Recognition of an LptE-family protein by a helical minibinder

A surface built from both helices and strands poses a problem of fit and of chemistry. Nonpolar side chains must be covered without crowding, while nearby charges and backbone groups need partners to replace the water they lose. Such a surface was presented by the outer-membrane component (LptE family) of the lipooligosaccharide transport system from Campylobacterales. All structures and binding effects described here were calculated, not measured.

The target sequence, possibly one domain of the protein: MRFWILVFIAMLVTGCGYKPSSKIAESVLGNLIYVEVTINVEDPKNSVLIKDALKEVFISRLGRNIVPIEDAETKVYASLGSVSFPAIMHKDGFSVAYRANVTLNIKTVYSSGKQEHISTTGSYDFFVKTNNVITDTERFDAIKSASFDALDEYVATLSMRGLQ

The starting binder, of 77 residues: KRRIIIIIMRMKIIFRNFEKKLRKIEKFLRELMKALEKNKNEQRKERARFFFRLILERFRRYLIEFPEELREIMREL

Folding the sequences together gives this model.
Amino acid sequence: MRFWILVFIAMLVTGCGYKPSSKIAESVLGNLIYVEVTINVEDPKNSVLIKDALKEVFISRLGRNIVPIEDAETKVYASLGSVSFPAIMHKDGFSVAYRANVTLNIKTVYSSGKQEHISTTGSYDFFVKTNNVITDTERFDAIKSASFDALDEYVATLSMRGLQ
Amino acid sequence: KRRIIIIIMRMKIIFRNFEKKLRKIEKFLRELMKALEKNKNEQRKERARFFFRLILERFRRYLIEFPEELREIMREL
């Protein structure tokens, strides 16, 4: 089973000498990265929180390399493409769990002037405290988690293209 | 009890999120193997090593996050 192979490999890695994930991103995006995040306005209140959540996601993954646009060798322009919250679990006719689906459209502009457009989707399943109701806090946290998933896919996609 | 059922449902969601992340790791490993079969020059080997490290780092991160989510549910007991 391939799953057992993955678990075995993880056990070998947990104890020793790994490089930070920001250093892996450096090999793909360079050392000096500008990040800009934009969001279509659907709800002014939530739009600000979502923009802050996405910025936090980028800082968490790329933070050591983020610089002002004047200093950047690589510019990353991320926009929120779509967000949905389909119900995935029901109990007694009530929706009790949802899936946050987030699509990020990311334009990468390299120092050479070359551009890449990558569209990625991330997802996150979550249980709600009140049946049929997703609170603003639950929505924010779910979008953040799904956005982490989508950003991880972006970095992986860039890395895979470098292999080809 | 109702409380136990709710806890089981919440744990099921956490396991689903973890399983989805593991499927993504498997996907990336498959893509890595495909790339290595096509061409074995030294430049591609070095890039493949970086991509493999990215895969391992993500797997390690998921293994840390999964127990933290479980501990959070246990605190609510």

Each mutant was made from the working design, the best so far, and compared with it. Replacements always refer to the binder.

(1) The first mutant combined R10E in helix 1 with R61Q in helix 2. The starting design had no reliable placement on the target, so neither arginine had known partners. The pair was predicted to be tolerated, with no real gain, and was not kept. Reversing one charge and removing another left the binding mode unresolved.

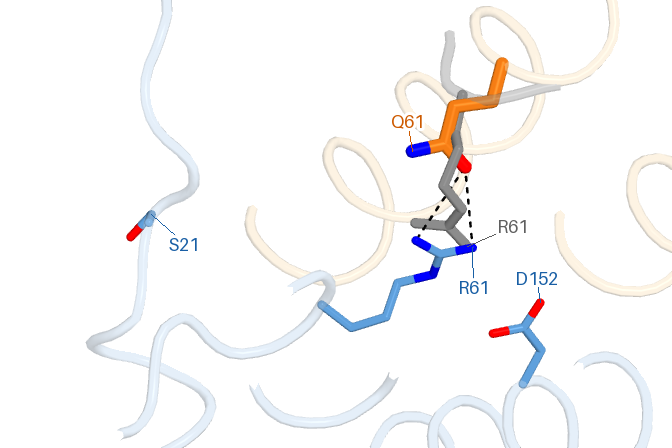
R61Q near target S21, R61 and D152, with the old side chain in gray, the new one in orange and target residues in blue. Each close-up shows one of several predicted models, with close polar atoms joined by dashes; the discussion ignores those that don't recur across predictions.

(2) R44Y and L63V, both in helix 2, replaced residues whose contacts were likewise undefined. Predicted affinity stayed about level, and the starting design remained in use. Neither the new ring nor the smaller aliphatic group could be assigned a partner.

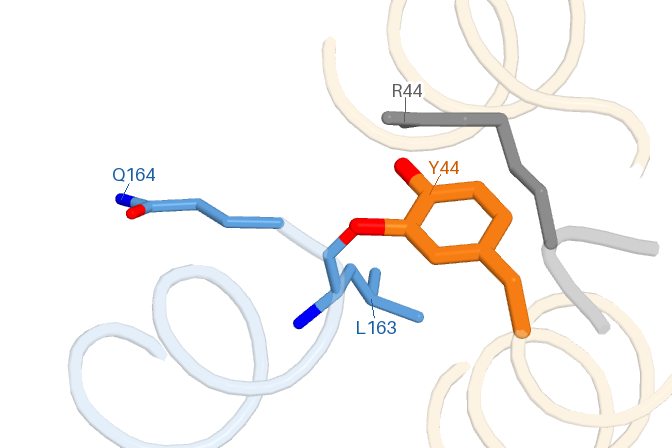
R44Y with target L163 and Q164.

(3) K20L exchanged a helix 1 lysine, with no established contacts, for a nonpolar side chain. The calculation disfavored it. The lost positive charge may have mattered, but without a credible complex this remained conjecture.

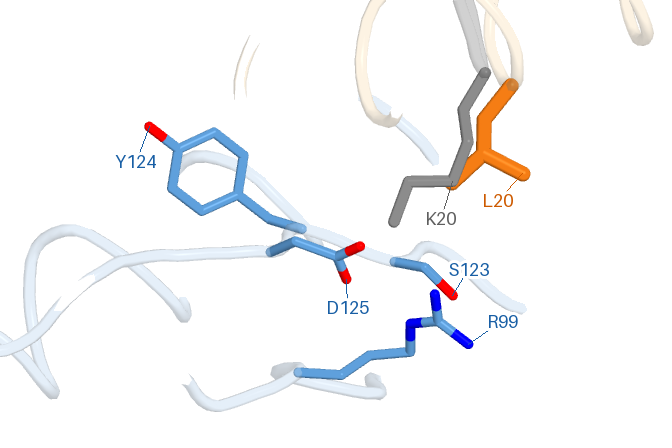
K20L with target R99, S123, Y124 and D125.

(4) L63Y put an aromatic ring in place of a helix 2 leucine whose surroundings were uncertain. The modelled interaction became weaker. This mutant also lacked a settled position, so no contact could explain the decline.

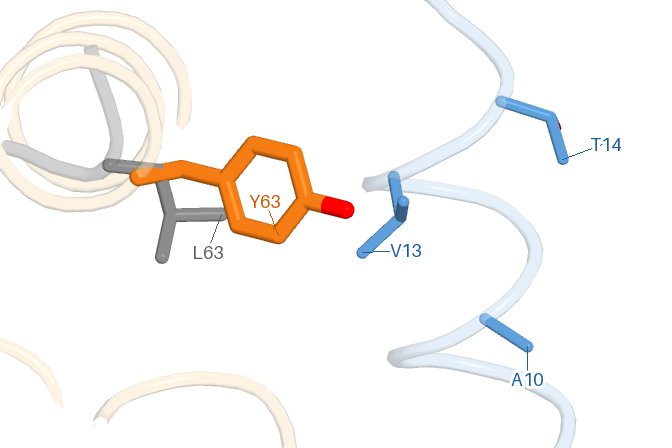
L63Y with target A10, V13 and T14.

(5) K20R and R30D altered two basic residues of helix 1, neither with defined partners. Predicted affinity rose, and the mutant became the working design. The binder now had a definite placement. Its R20 formed a salt bridge with target D125, packed against S123 and hydrogen-bonded to that residue's backbone, despite the like charge of target R99 nearby. Binder D30 made no persistent contact. Arginine's broad guanidinium group can engage a carboxylate and a carbonyl together, which might explain an advantage over lysine and leucine, although R30D could also have contributed by lowering the binder's positive charge.

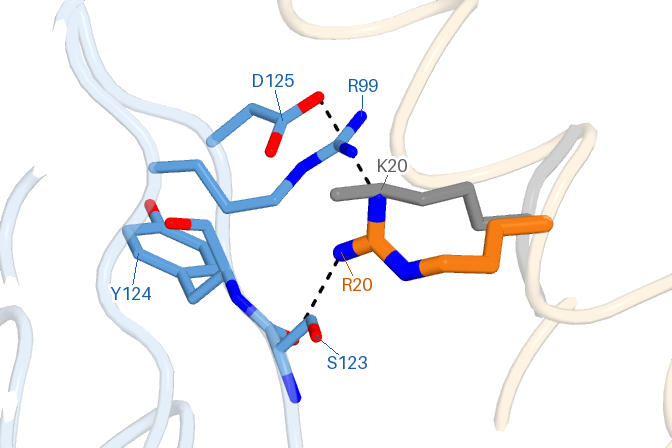
K20R with target R99, S123, Y124 and D125.

(6) R10I and N17Y were made together in helix 1. Binder R10 had rested against target F127, while N17 had packed against Y124 and D125 and hydrogen-bonded to the D125 backbone. The pair was predicted to be severely damaging, and the binder could no longer be placed with confidence. A small amide probably suited this close approach to a strand better than a bulky ring, but the effect of R10I could not be separated.

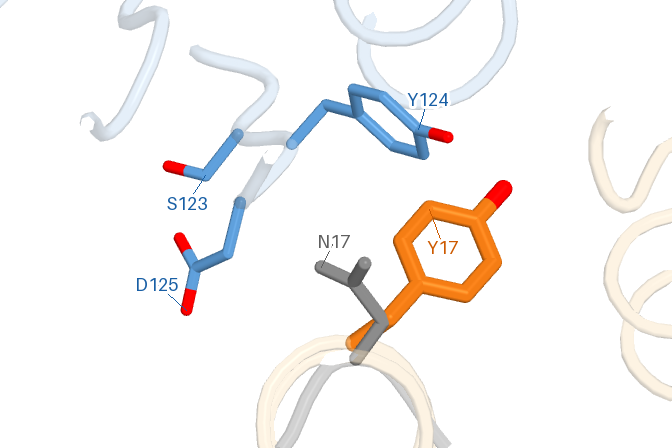
N17Y, laid onto the earlier design's pose, with target S123, Y124 and D125.

(7) E26K in helix 1 and E69N in helix 2 removed glutamates that had no lasting contact with the target. The modelled interaction weakened, and the placement became uncertain. No direct contact accounted for this. Both replacements made an already basic binder more positive, which may have been unfavorable.

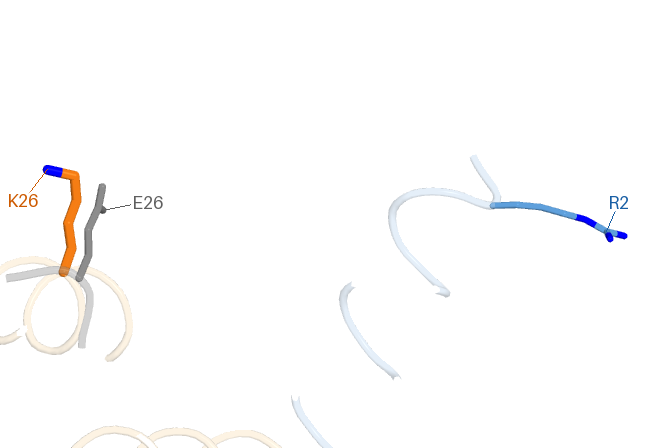
E26K with target R2.

(8) The next mutant carried L32E and E69D. Binder L32, in helix 1, had only grazed target L163, and E69 had no regular partner. Predicted affinity fell sharply, and no dependable complex remained. A carboxylate at position 32 might have disturbed nonpolar packing between the binder's helices. However, this mutant and the previous one both altered E69, so a role for that residue could not be excluded.

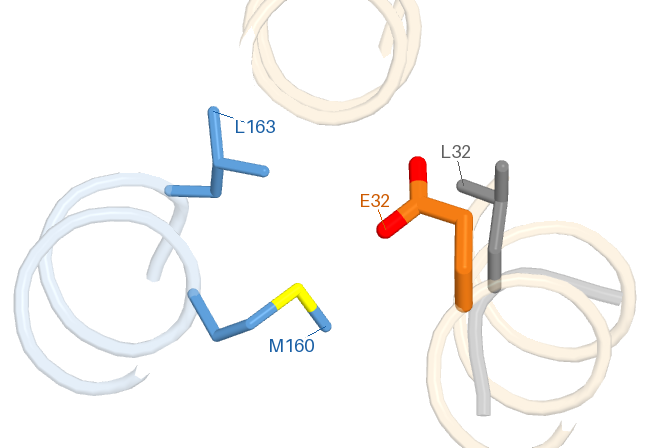
L32E with target M160 and L163.

(9) M9I and F50L changed a nonpolar residue in each helix. Binder M9 had lain against target M89, K91, V96 and F127, and F50 against S27. The calculation favored the pair, and both were carried forward. Binder I9 kept M89, V96 and F127 but no longer reached K91, while L50 scarcely met S27. The hydrogen bond from binder R20 to target S123 was also absent in this model. Fewer contacts did not explain a gain. The less flexible isoleucine may have fitted its nonpolar patch at lower entropic cost, but neither replacement was tested alone.

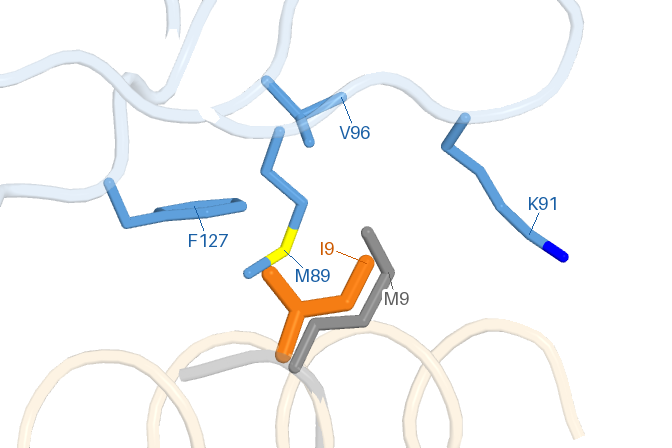
M9I with target M89, K91, V96 and F127.

(10) F28Y added a hydroxyl group to a helix 1 ring that packed against target E153 and A156. The modelled interaction became much stronger, and this mutant took over as the working design. The tyrosine preserved that packing, extended it to M160 and hydrogen-bonded to E153. Because the replacement stood alone, the gain belonged to it. Tyrosine probably suited this boundary between nonpolar and acidic surface by offering a ring to one and a donor to the other.

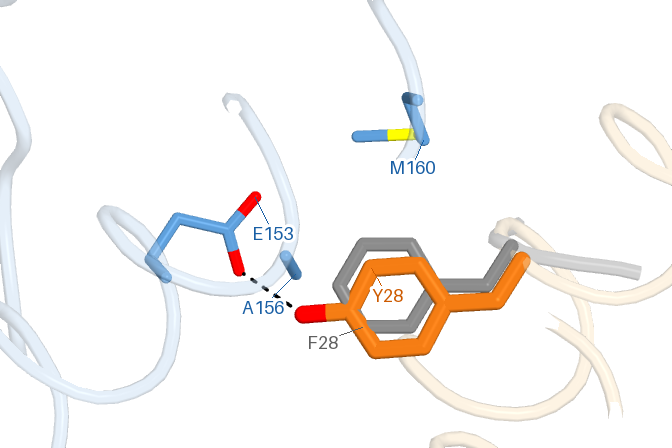
F28Y with target E153, A156 and M160.

(11) R44T and E57Q both lay in helix 2. Binder R44 had packed against target L163 and Q164 and hydrogen-bonded to their backbone, and E57 had touched S21. Predicted affinity hardly moved, so the working design stood. T44 only brushed L163, whereas Q57 met both S21 and I24. Either the arginine's bonds to the flexible chain end were worth little, or the glutamine made up for their loss.

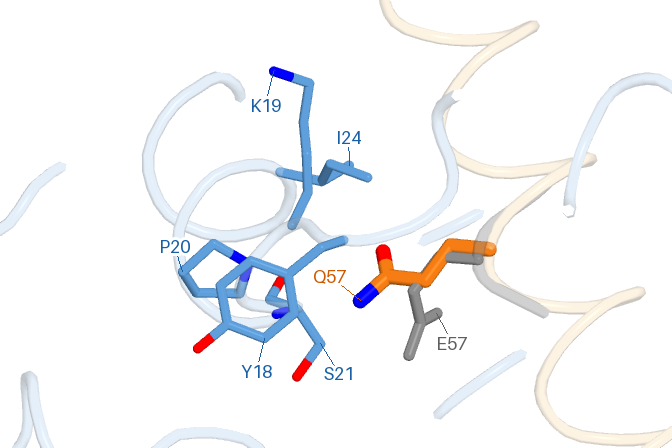
E57Q with target Y18, K19, P20, S21 and I24.

(12) E37R in helix 1 accompanied F51L in helix 2. Binder E37 had no stable partner, while F51 covered target S159, M160 and L163. This combination was disfavored by the calculation. R37 found no partner either, and L51 retained M160 and L163 but lost S159. Elsewhere, binder R47 took over packing on target L163 from R44, and L50 settled against S27. Leucine probably covered this stretch of target helix less completely than the flat ring had.

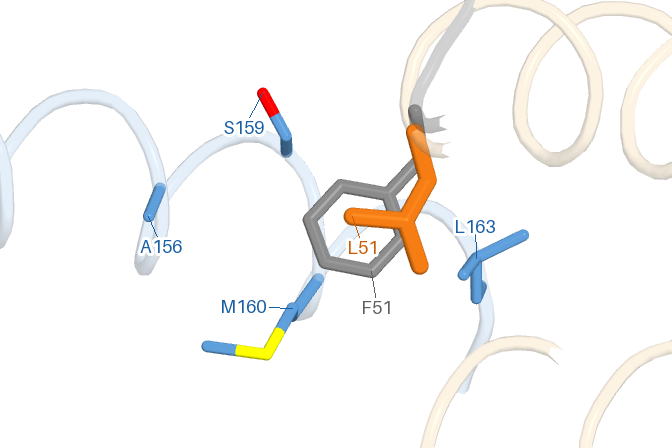
F51L with target A156, S159, M160 and L163.

(13) F15R replaced a helix 1 residue with no consistent target contact, and L54Y replaced a helix 2 leucine nestled against target I24, V155 and A156. Together they were predicted to be damaging. R15 stayed clear of the target. Y54 kept the leucine's partners and added a hydrogen bond to the backbone of target D152, while binder F51 gained contact with A156. These additions did not explain the loss. The ring may have crowded the site, or F15R may have unsettled the binder itself.

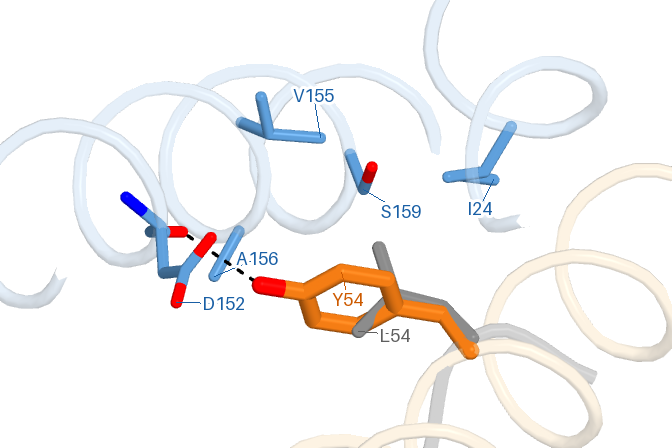
L54Y with target I24, D152, V155, A156 and S159.

(14) K1M changed the binder's first residue, which had no steady partner, and R44K changed the arginine bonded to the backbone of target L163 and Q164. The modelled interaction was essentially unaltered, and neither was retained. M1 remained unengaged. K44 kept the packing on L163 and the hydrogen bond to Q164, and binder I13 gained contact with target F127. Together with the threonine mutant, this suggested that position 44 was permissive.

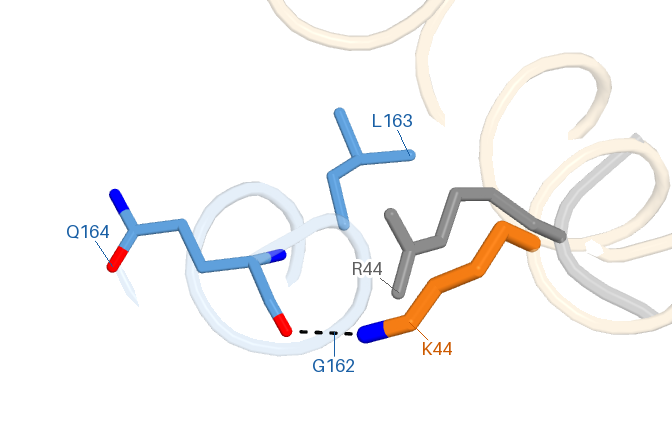
R44K with target G162, L163 and Q164.

(15) I5E placed a carboxylate where a helix 1 isoleucine had made glancing contact with target K91. It was predicted to be tolerated but offered no advantage, and was set aside. The glutamate packed against K91 and formed a salt bridge with it. At the rim of an interface, such a pair may only repay the cost of displacing water and immobilizing flexible side chains.

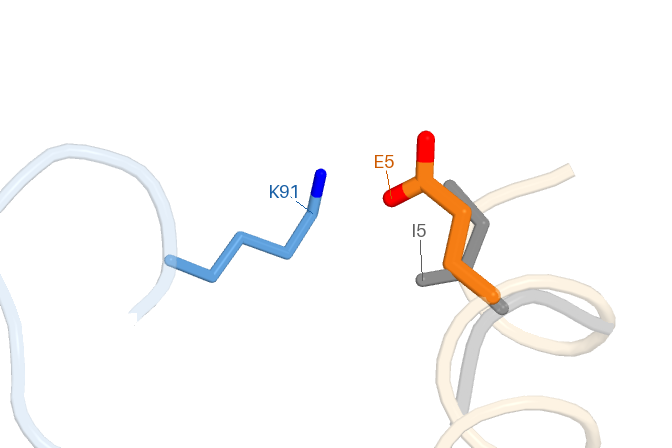
I5E with target K91.

(16) E37R was next made alone, again reversing a charge that had no lasting target contact. The calculation showed no clear preference, and E37 stayed. R37 remained unpaired, and binder R44 lost its packing on target L163. That contact had also vanished in mutant 12, so F51L was the likely source of the earlier decline.

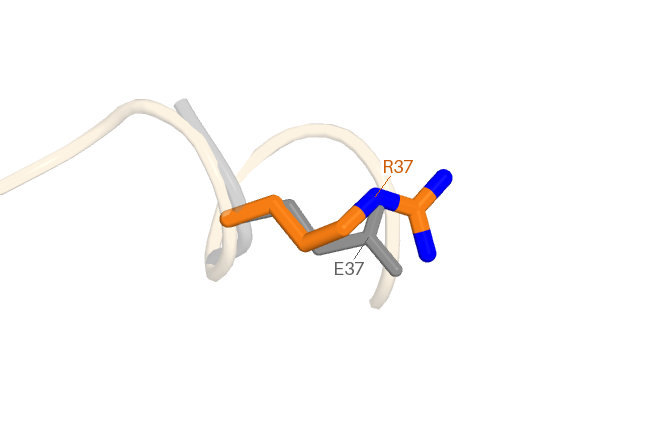
E37R, with no target residue close enough to be drawn.

(17) L36V in helix 1 was paired with R47L in helix 2. Binder L36 had not engaged the target, whereas R47 had packed against target G162 and hydrogen-bonded to its backbone. Predicted affinity dropped steeply. V36 made no steady contact, L47 lay against G162 and L163 without the hydrogen bond, and binder F51 gained target A156. Carbonyls at the end of a helix lack their usual donors, so the arginine may have served as a cap that leucine could not supply. Valine, a poorer helix former, may also have weakened the binder's fold.

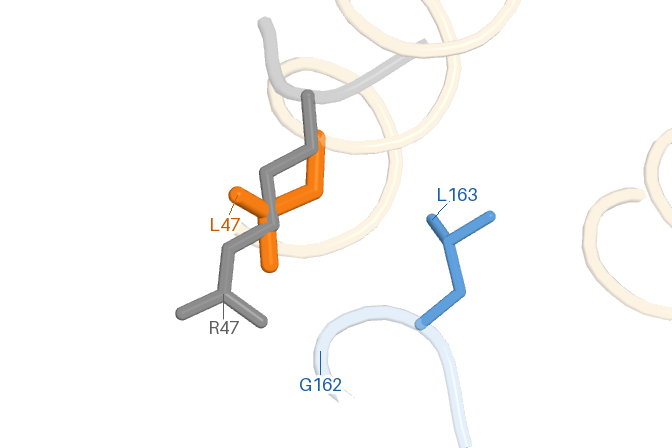
R47L with target G162 and L163.

(18) K1M returned alongside I13L in helix 1. Binder K1 had no regular partner, and I13 had packed against target A97, D125 and F126. The pair was predicted to be tolerated, without improvement, and was not adopted. M1 stayed free, while L13 exchanged D125 for F127. Binder I9 lost target V96, and binder K12 lost target M89. The isomers appeared to distribute their packing differently to similar overall effect.

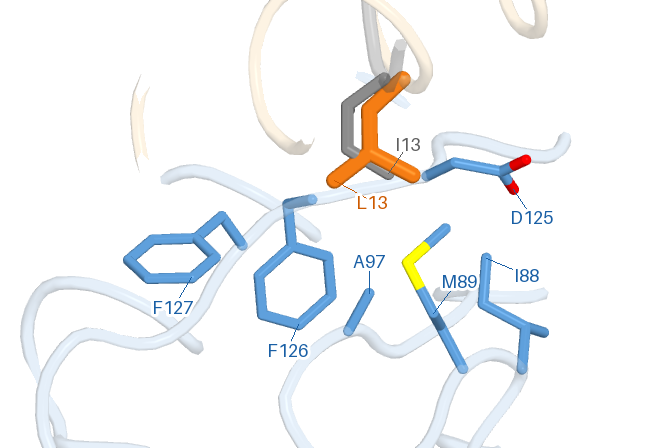
I13L with target I88, M89, A97, D125, F126 and F127.

The best design was therefore mutant 10, which carried M9I, K20R, F28Y, R30D and F50L. It had a confidently modelled interface and was strongly favored over the start.

Its sequence: KRRIIIIIIRMKIIFRNFERKLRKIEKYLDELMKALEKNKNEQRKERARLFFRLILERFRRYLIEFPEELREIMREL

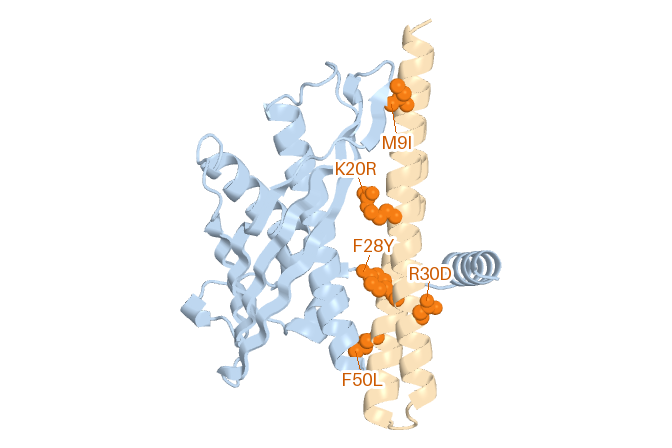
The whole final complex, with the target in pale blue, the binder in pale orange and side chains that differ from the start as orange spheres.

Along the target's strands, the predictions favored aliphatic residues at binder positions 9 and 13, against the patch around target M89, V96, A97 and F127. Beside these, they favored keeping the small amide of binder N17 at the backbone of target D125, and arginine at position 20 to pair with its carboxylate. Against the target's last helix, the clearest preference was for tyrosine at binder position 28, packing on target A156 and M160 while bonding to E153. Binder F51 and L54 supplied further nonpolar cover, and R47 supplied a donor for the backbone of target G162. In the final model, binder K24, K27 and R61 also paired with the acidic cluster of target D149, D152 and E153.

The calculations counselled against tyrosine at binder positions 17 and 54, nonpolar residues at 20 and 47, a smaller side chain at 51 and a charge at 32, although most of these lessons came from paired replacements and remained inferences. Binder positions 1, 5, 37, 44 and 57 accepted the changes tried with little predicted effect. An added hydrogen bond or salt bridge was not sufficient in itself: the large predicted gain came from a polar group that found a partner while the packing around it was preserved.